# Mutations at a nanobody's interface with a DUF294 protein

The target was the DUF294 nucleotidyltransferase-like domain-containing protein from Vibrio parahaemolyticus.

Target sequence: MIEKISKCNSLESLSLLVKERQAVFEAMIESHLPANVIGQVLMMIYDAFTCRLIKLAERNVGLPPCNYAWFAAGSHARGEVHLGSDQDNALVLDDSATESDRIYFRHFAMYICKGLAECGYPLCNGHFMAATPKWNQPLFIWKQLYRKWANNPEYNMLLNLNVFLEVRFISGDRSLFDELNSERERCTKNNP

Starting nanobody, numbered sequentially rather than by an antibody scheme: EVQLLESGGGEVQPGGSLRLSCAASGFTFSFYHMSWYRQAPGKQREWVSYISKVGFTIYAESVKGRFTISRDNAKNTLYLQMSSLRAEDTAVYYCAKAKEEASPNPRRREILVWGQGTLVTVKP

Here is the predicted structure of the unmutated complex.
Amino acid sequence: MIEKISKCNSLESLSLLVKERQAVFEAMIESHLPANVIGQVLMMIYDAFTCRLIKLAERNVGLPPCNYAWFAAGSHARGEVHLGSDQDNALVLDDSATESDRIYFRHFAMYICKGLAECGYPLCNGHFMAATPKWNQPLFIWKQLYRKWANNPEYNMLLNLNVFLEVRFISGDRSLFDELNSERERCTKNNP
Amino acid sequence: EVQLLESGGGEVQPGGSLRLSCAASGFTFSFYHMSWYRQAPGKQREWVSYISKVGFTIYAESVKGRFTISRDNAKNTLYLQMSSLRAEDTAVYYCAKAKEEASPNPRRREILVWGQGTLVTVKP
């Protein structure tokens, strides 16, 4: 299945693989696979759809104008994916990103998030998606967000922190994501 | 053979409007991102606007809010609607075909083909 996803050249062809995902899930249940194994396979499938949609976005919107990383949050970061799961994702941009670059990444993220919805990963009702401007930010803003959440444990800060408490790299500049993740770990360990 | 033929240039008063067209032939127009560039007398060619094959657009800061790039894939035509024209907009305007996977960042964009250009003159 993952190889088929990686070869799709259109959103239409990619969306047709949703039925195969259902069949893979049912076969794993019938084989009595442990829940953690089933979750890992569903996570790999989600990542494959995301990575392919990123390639399609690059072809249709243009190549990214600066370095970035796409990452998962919430249940997708924890491997707690089920067939009805919505999407939780975000973008971290290089700090050199211009206002025009931010406009590009807004359209880039919208293309991918809408594509994921067409592939059976519904849009997040809480708007925790890269298409939401708040979750599509340069690295220095993400560091400020984690510091703010960790140092000010008010109810609204804890809601945001709960979603972004665990994150997982999917695609892009790994070193950019690792800087974000290091700040997250530092902030959460120092302020339980 | 790949051709890009610009038209619609001319003389206009400050604050006026013009619509430039670029007729494309010799390639599958809908597969390519397109751009407008301009070159004033004695100046280097500068980027004006970009449109992706799905209609995402960006503009140079100097023209933002005054110029609108668009495309008609059925007619293989690129457009630039210019309004609130200023003397500094006087230049030869060029249609440009980028690589299929070109970036909207002008520093990372590779141009494959240029048009002949069309002259826009904004009278003082």

All structures and binding effects described here were computed, and none was measured.

## The CDR2 and CDR3 contact surfaces

In the model, the binder mutations F56S and A102Y together appeared to leave the nanobody far worse at binding than the starting design, the first incumbent. In CDR2, F56 had rested against target V61, I103, Y104 and H107, while A102 in CDR3 had formed a backbone-to-backbone hydrogen bond with target L63. The variant could not be placed reliably. Serine may have left the largely hydrophobic patch uncovered, or tyrosine may have crowded the backbone pairing.

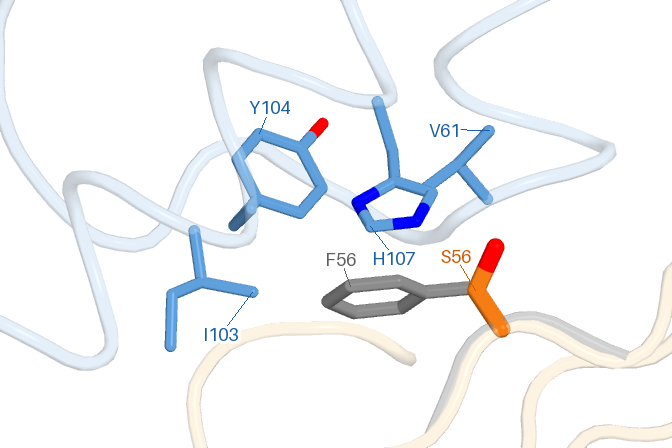
F56S, overlaid on the earlier pose, is shown with the old side chain gray, the new one orange, and target V61, I103, Y104 and H107 blue. Here and below, any dashes link polar atoms that lie close in one sampled model; the text follows the consensus of the predictions, so the two can differ.

With V54I in place, the binder was predicted to outbind the incumbent, and this design took its place. Valine had touched target N60 and V61, whereas isoleucine kept N60 and exchanged V61 for Y111. Both side chains are branched and nonpolar, but isoleucine is one carbon longer, and reaching the tyrosine plausibly accounted for the gain.

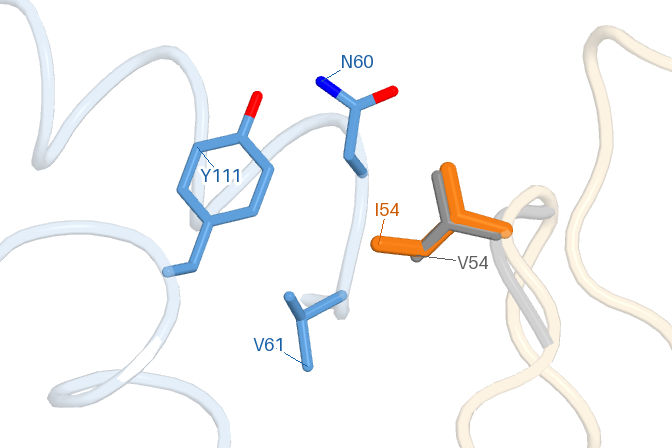
V54I is shown with target N60, V61 and Y111.

Where N105I and R108I were made together, predicted affinity fell sharply below the incumbent's. Binder N105 had lain against target P65 and hydrogen-bonded to its backbone. Binder R108 had bonded to the backbone of target P64 and P65 while touching P65 and C66. No dependable complex emerged, perhaps because isoleucine side chains cannot donate hydrogen bonds.

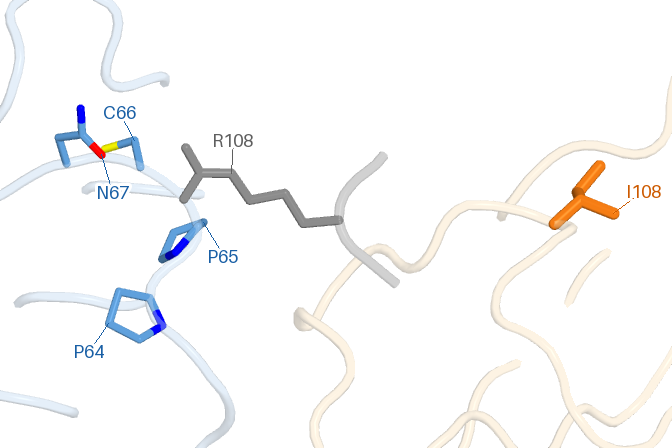
R108I is overlaid on the earlier pose beside target P64, P65, C66 and N67.

It seemed from the prediction that the design combining F56M and N105D bound far less strongly than the incumbent. Its position on the target was uncertain. Methionine is hydrophobic but lacks the flat ring that had covered target V61, I103, Y104 and H107. Aspartate has asparagine's shape but cannot donate to the backbone of target P65. Either change could have been responsible.

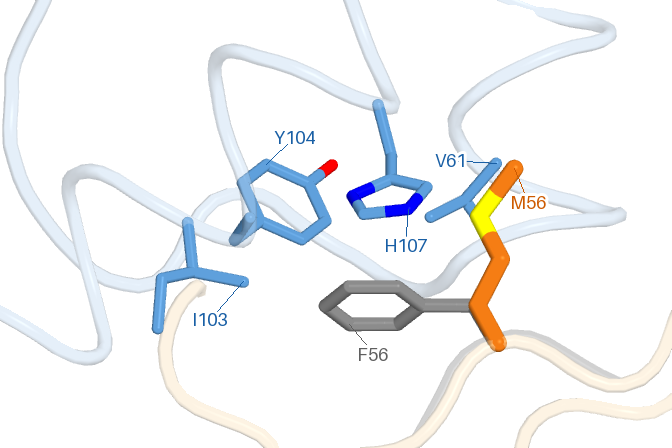
F56M is overlaid on the earlier pose beside target V61, I103, Y104 and H107.

## Along the target's R59 to P65 stretch

In the P104A design, the modelled association with the target was weaker than in the incumbent. The binder's proline had sat against target G62 and Y104. Alanine kept Y104 and gained a backbone hydrogen bond with target L63, but binder S103 lost both its hydrogen bond and its packing with L63, and binder R108 lost its bond to target P64. Proline restricts backbone motion, so it may have held its neighbours in position.

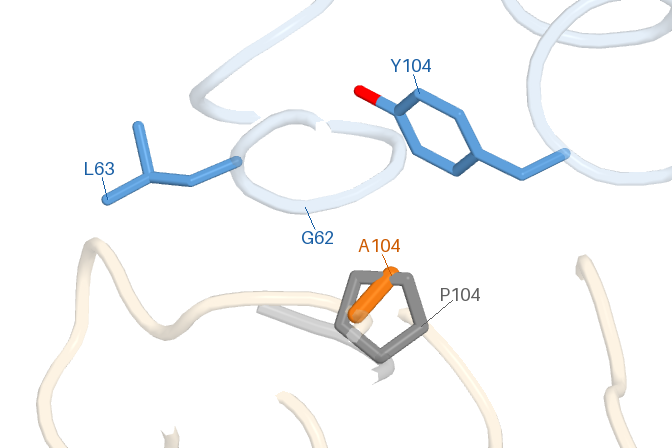
P104A is shown with target G62, L63 and Y104.

For A98E, P104A, R108E and I111V together, the computed consequence was much worse binding than the incumbent's. Binder A98 and I111 had made no lasting target contact, but P104 and R108 had both engaged the target loop. No trustworthy arrangement was found. P104A had already been unfavorable alone, and glutamate could not replace arginine as a donor to the backbone of target P64 and P65, although each mutation's share remained unknown.

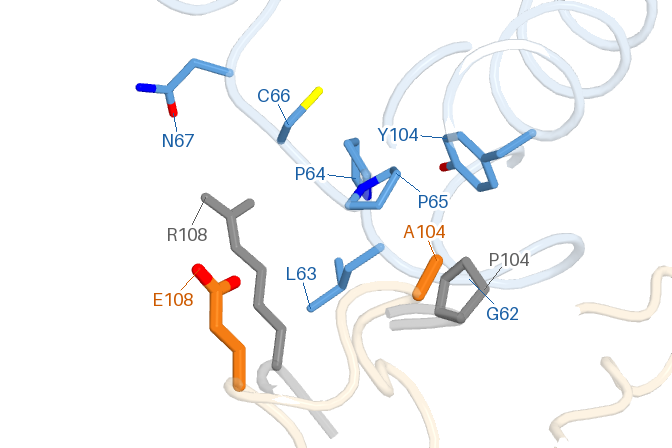
P104A and R108E are shown with target G62 through N67 and Y104.

In the model, K53I appeared to leave the binder far worse at binding than the incumbent. This CDR2 lysine had hydrogen-bonded to the backbone of target R59 and leaned on N60, near the end of a helix. The variant had no well-defined binding mode. Exposed carbonyls at a helix end suit a positively charged donor, which isoleucine could not supply.

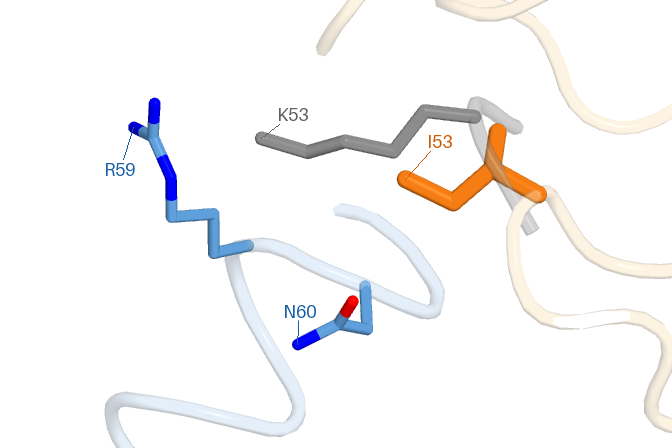
K53I is shown with target R59 and N60.

With S103A in place, the binder was predicted to fall far short of the incumbent. Serine had touched target L63 and hydrogen-bonded to its backbone. Alanine lacks only the hydroxyl, yet the model could no longer settle on a complex, suggesting that this small polar group helped seat CDR3 in that design.

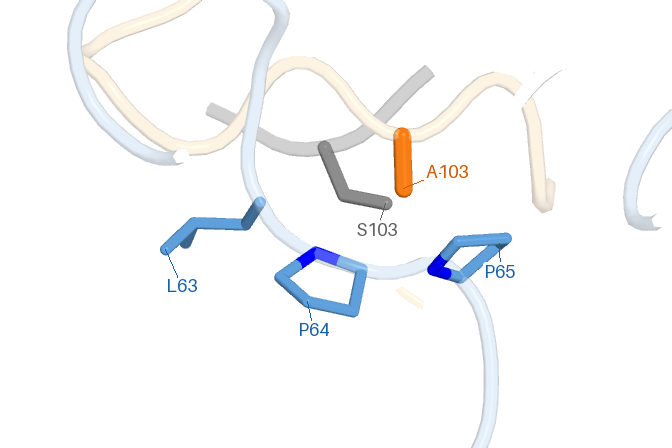
S103A is shown with target L63, P64 and P65.

Where I54P and Y59T were made, expected affinity dropped steeply from the incumbent's. Binder I54 had contacted target N60 and Y111, while binder Y59 had only grazed target S100. The new contacts could not be determined. Proline may have distorted CDR2 or failed to reach Y111, but a cost from losing the binder's tyrosine could not be excluded.

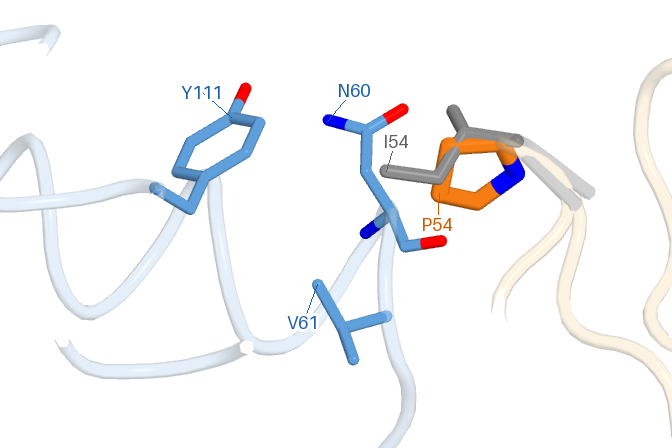
I54P is overlaid on the earlier pose beside target N60, V61 and Y111.

The K53T design seemed, by prediction, to bind far less strongly than the incumbent. Lysine's contacts with target R59 and N60 again gave way to an uncertain pose. Threonine can donate a hydrogen bond, so polarity alone appeared insufficient. Like isoleucine, it is uncharged and branches close to the backbone, which pointed to a need for lysine's reach, flexibility or charge.

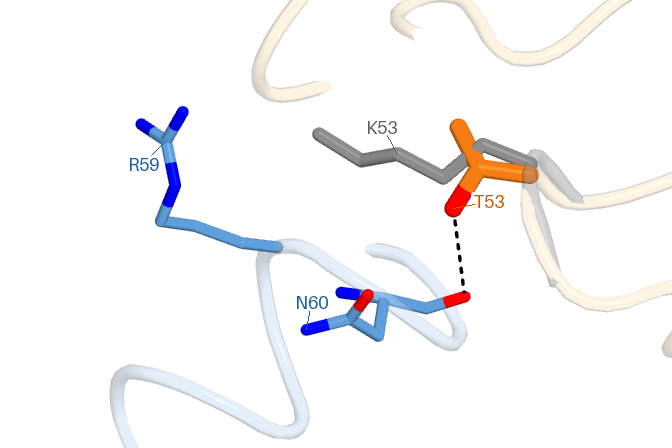
K53T is shown with target R59 and N60.

## The edges of the interface

In the I58M design, computed binding was weaker than in the incumbent. Isoleucine at this CDR2 position had only brushed target S100. Methionine made fuller contact with it, but binder H33 in CDR1 lost its packing against target G62. A closer local fit may therefore have come at the cost of a shift elsewhere.

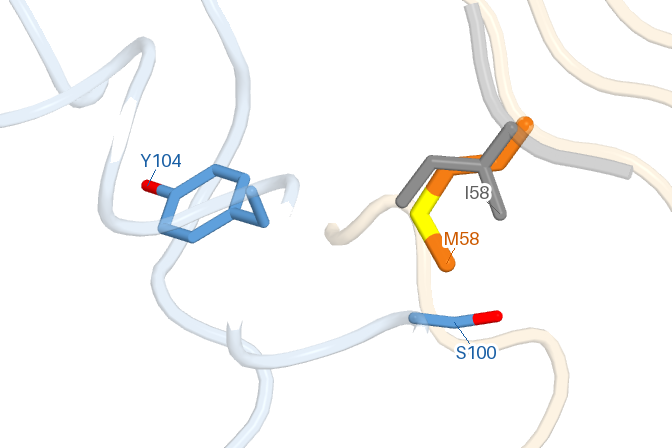
I58M is shown with target S100 and Y104.

For R108S, the predicted consequence was a large loss of binding relative to the incumbent. Arginine had reached the backbone of target P64 and P65 and lain against P65 and C66, whereas the serine variant could not be positioned with confidence. Serine was probably too short to span that gap. This single mutation showed that the incumbent depended on R108, which the earlier combinations had only suggested.

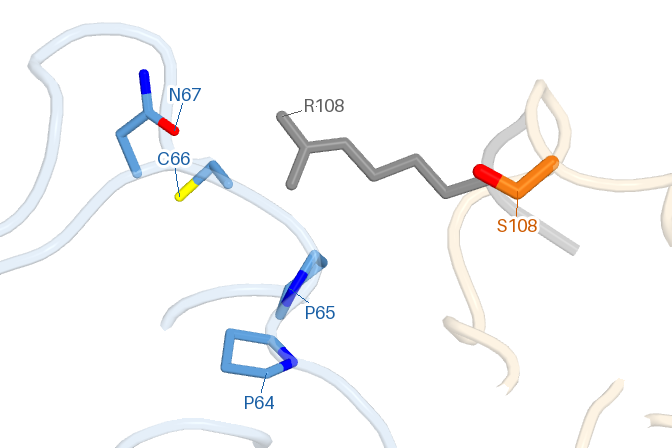
R108S is shown with target P64, P65, C66 and N67.

In the model, I54N appeared to make the nanobody a much poorer binder than the incumbent. Isoleucine had fitted against target N60 and Y111, and no reliable fit emerged for asparagine. The two are similar in size, so the result suggested a preference for a nonpolar side chain: an amide is costly to remove from water unless it finds hydrogen-bond partners.

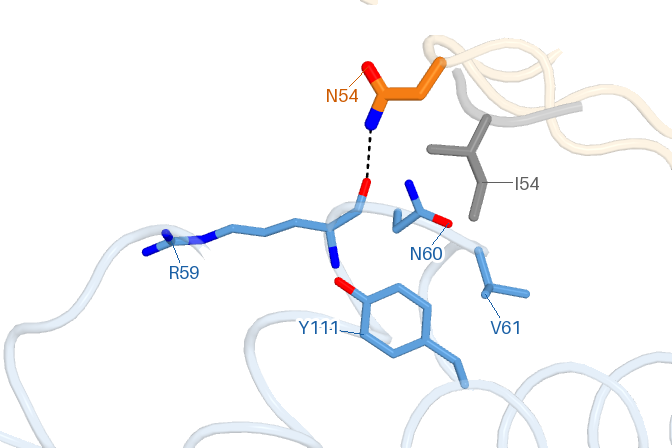
I54N is shown with target R59, N60, V61 and Y111.

With I58L and E101D in place, the binder was predicted to outbind the incumbent, and both mutations were carried forward. Where isoleucine had skimmed target S100, leucine settled against both S100 and I103. Binder position 101 stayed in marginal contact with target L63. Leucine's shape may have suited this helix better than isoleucine's or methionine's, but the pairing left the credit undecided.

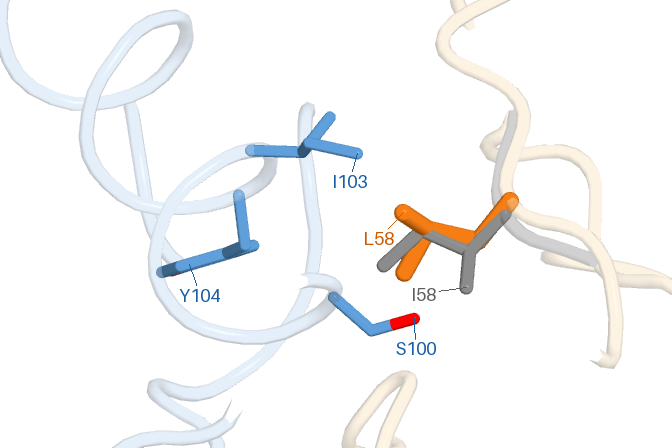
I58L is shown with target S100, I103 and Y104.

## CDR3 and CDR1 around target L63

Where A102Y and S103P were made, modelled affinity sank far below the incumbent's. Both original residues had hydrogen-bonded to the backbone of target L63, and the variant yielded no credible pose. Proline has neither a hydroxyl nor a backbone NH to donate, while tyrosine adds considerable bulk, so either could have disrupted this close approach.

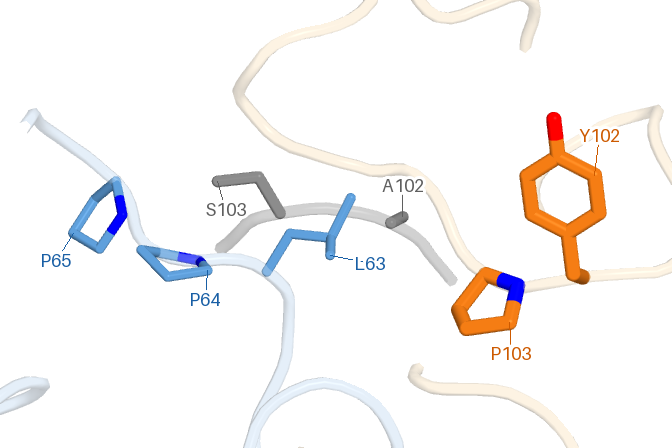
S103P and A102Y are overlaid on the earlier pose beside target L63, P64 and P65.

It seemed from the computation that the design with F31D, D101E, S103R and L112D bound more strongly than the incumbent, which it replaced. The restored E101 rested against target L63. Binder R103 gave up serine's hydrogen bond but lay along target L63 and P65, packing that may have compensated in a way alanine could not. Binder positions 31 and 112 had no persistent target contact before or after. Meanwhile, binder H33 and P104 lost contact with target G62, and binder N105 lost its bond to target P65. These mixed changes did not clearly explain the gain or single out a mutation.

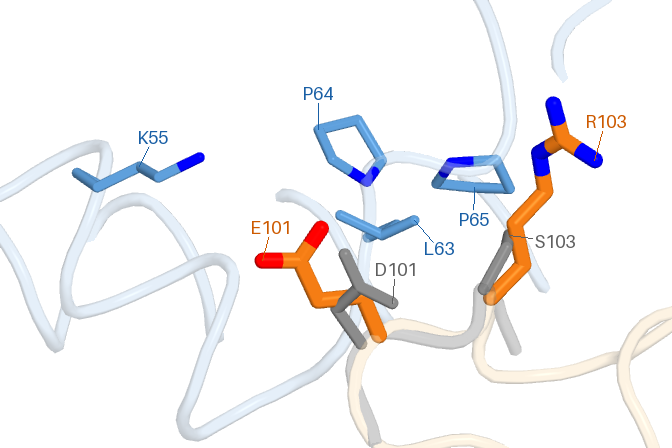
S103R and D101E are shown with target K55, L63, P64 and P65.

In the design with H33S and R103Y, predicted binding was far weaker than in the incumbent. By this stage, binder H33 had been hydrogen-bonding to the backbone of target R59 and touching N60, and serine kept neither contact. Tyrosine at binder position 103 retained target L63 but not P65. A new salt bridge between binder R107 and target D101 apparently could not offset these losses.

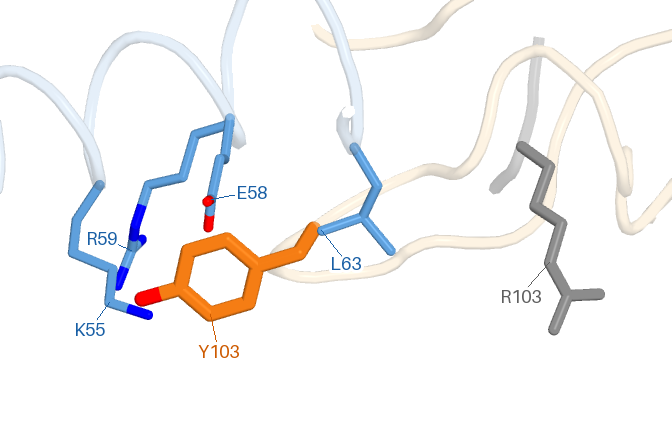
R103Y is shown with target K55, E58, R59 and L63, with the old binder overlaid on the new pose.

For A98L, the computed consequence was improved binding, and this design became the incumbent. Neither alanine nor leucine at this CDR3 position held a contact with the target, but binder E101 gained a salt bridge with target R59. The larger side chain may have acted indirectly, supporting the base of the loop so that the glutamate faced its partner.

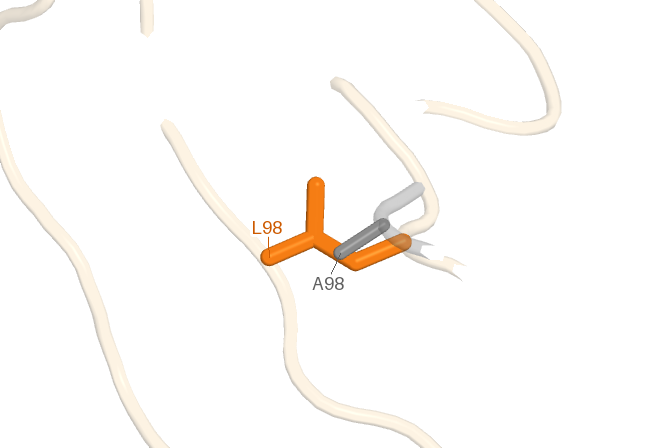
A98L is shown with no target residue close enough to be drawn.

## The whole interface

The A98L design was the best overall and was predicted to bind far better than the start. It differed from the start by F31D, V54I, I58L, A98L, S103R and L112D, and its interface was modelled with confidence.

Final sequence: EVQLLESGGGEVQPGGSLRLSCAASGFTFSDYHMSWYRQAPGKQREWVSYISKIGFTLYAESVKGRFTISRDNAKNTLYLQMSSLRAEDTAVYYCAKLKEEARPNPRRREIDVWGQGTLVTVKP

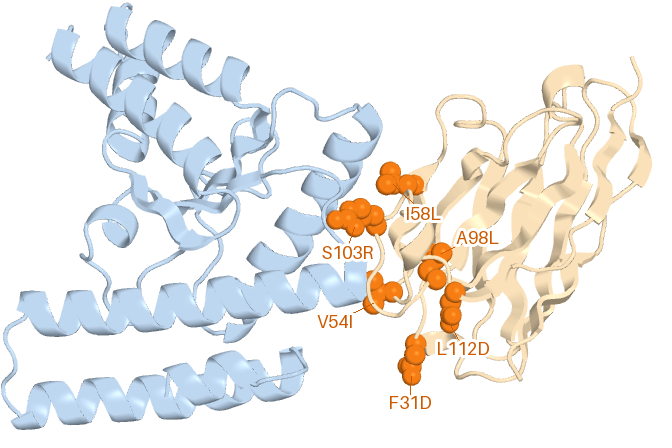
The final complex is shown with the target pale blue, the binder pale orange, and side chains that differ from the start as orange spheres.

Against the target's helices, the predictions favored a hydrophobic CDR2 surface: aromatic F56 over target V61, I103, Y104 and H107, isoleucine at 54 reaching target Y111, and leucine at 58 against target S100 and I103. Of these, only position 54 was varied alone with a gain. Beside that surface, binder H33, S52 and Y50 hydrogen-bonded to the backbone of target R59, N60 and V61, respectively. Lysine was preferred at binder position 53, although it retained only its packing against target N60 in the final design.

In CDR3, the predictions favored a small A102 paired with the backbone of target L63, a long R103 along target L63 and P65, and proline at 104 against target Y104. They also favored an acidic E101 bridging to target K55 and R59, with leucine at binder position 98. Binder N105 and R108 were no longer among the final steady contacts, but R108 had mattered earlier and remained a prudent residue to keep.

The predictions argued against isoleucine or threonine at binder position 53, asparagine at 54, methionine at 58, alanine at 103 or 104, and serine at 108. Combinations that removed the rings of H33 or F56, or put a bulky tyrosine at 102, also fared poorly.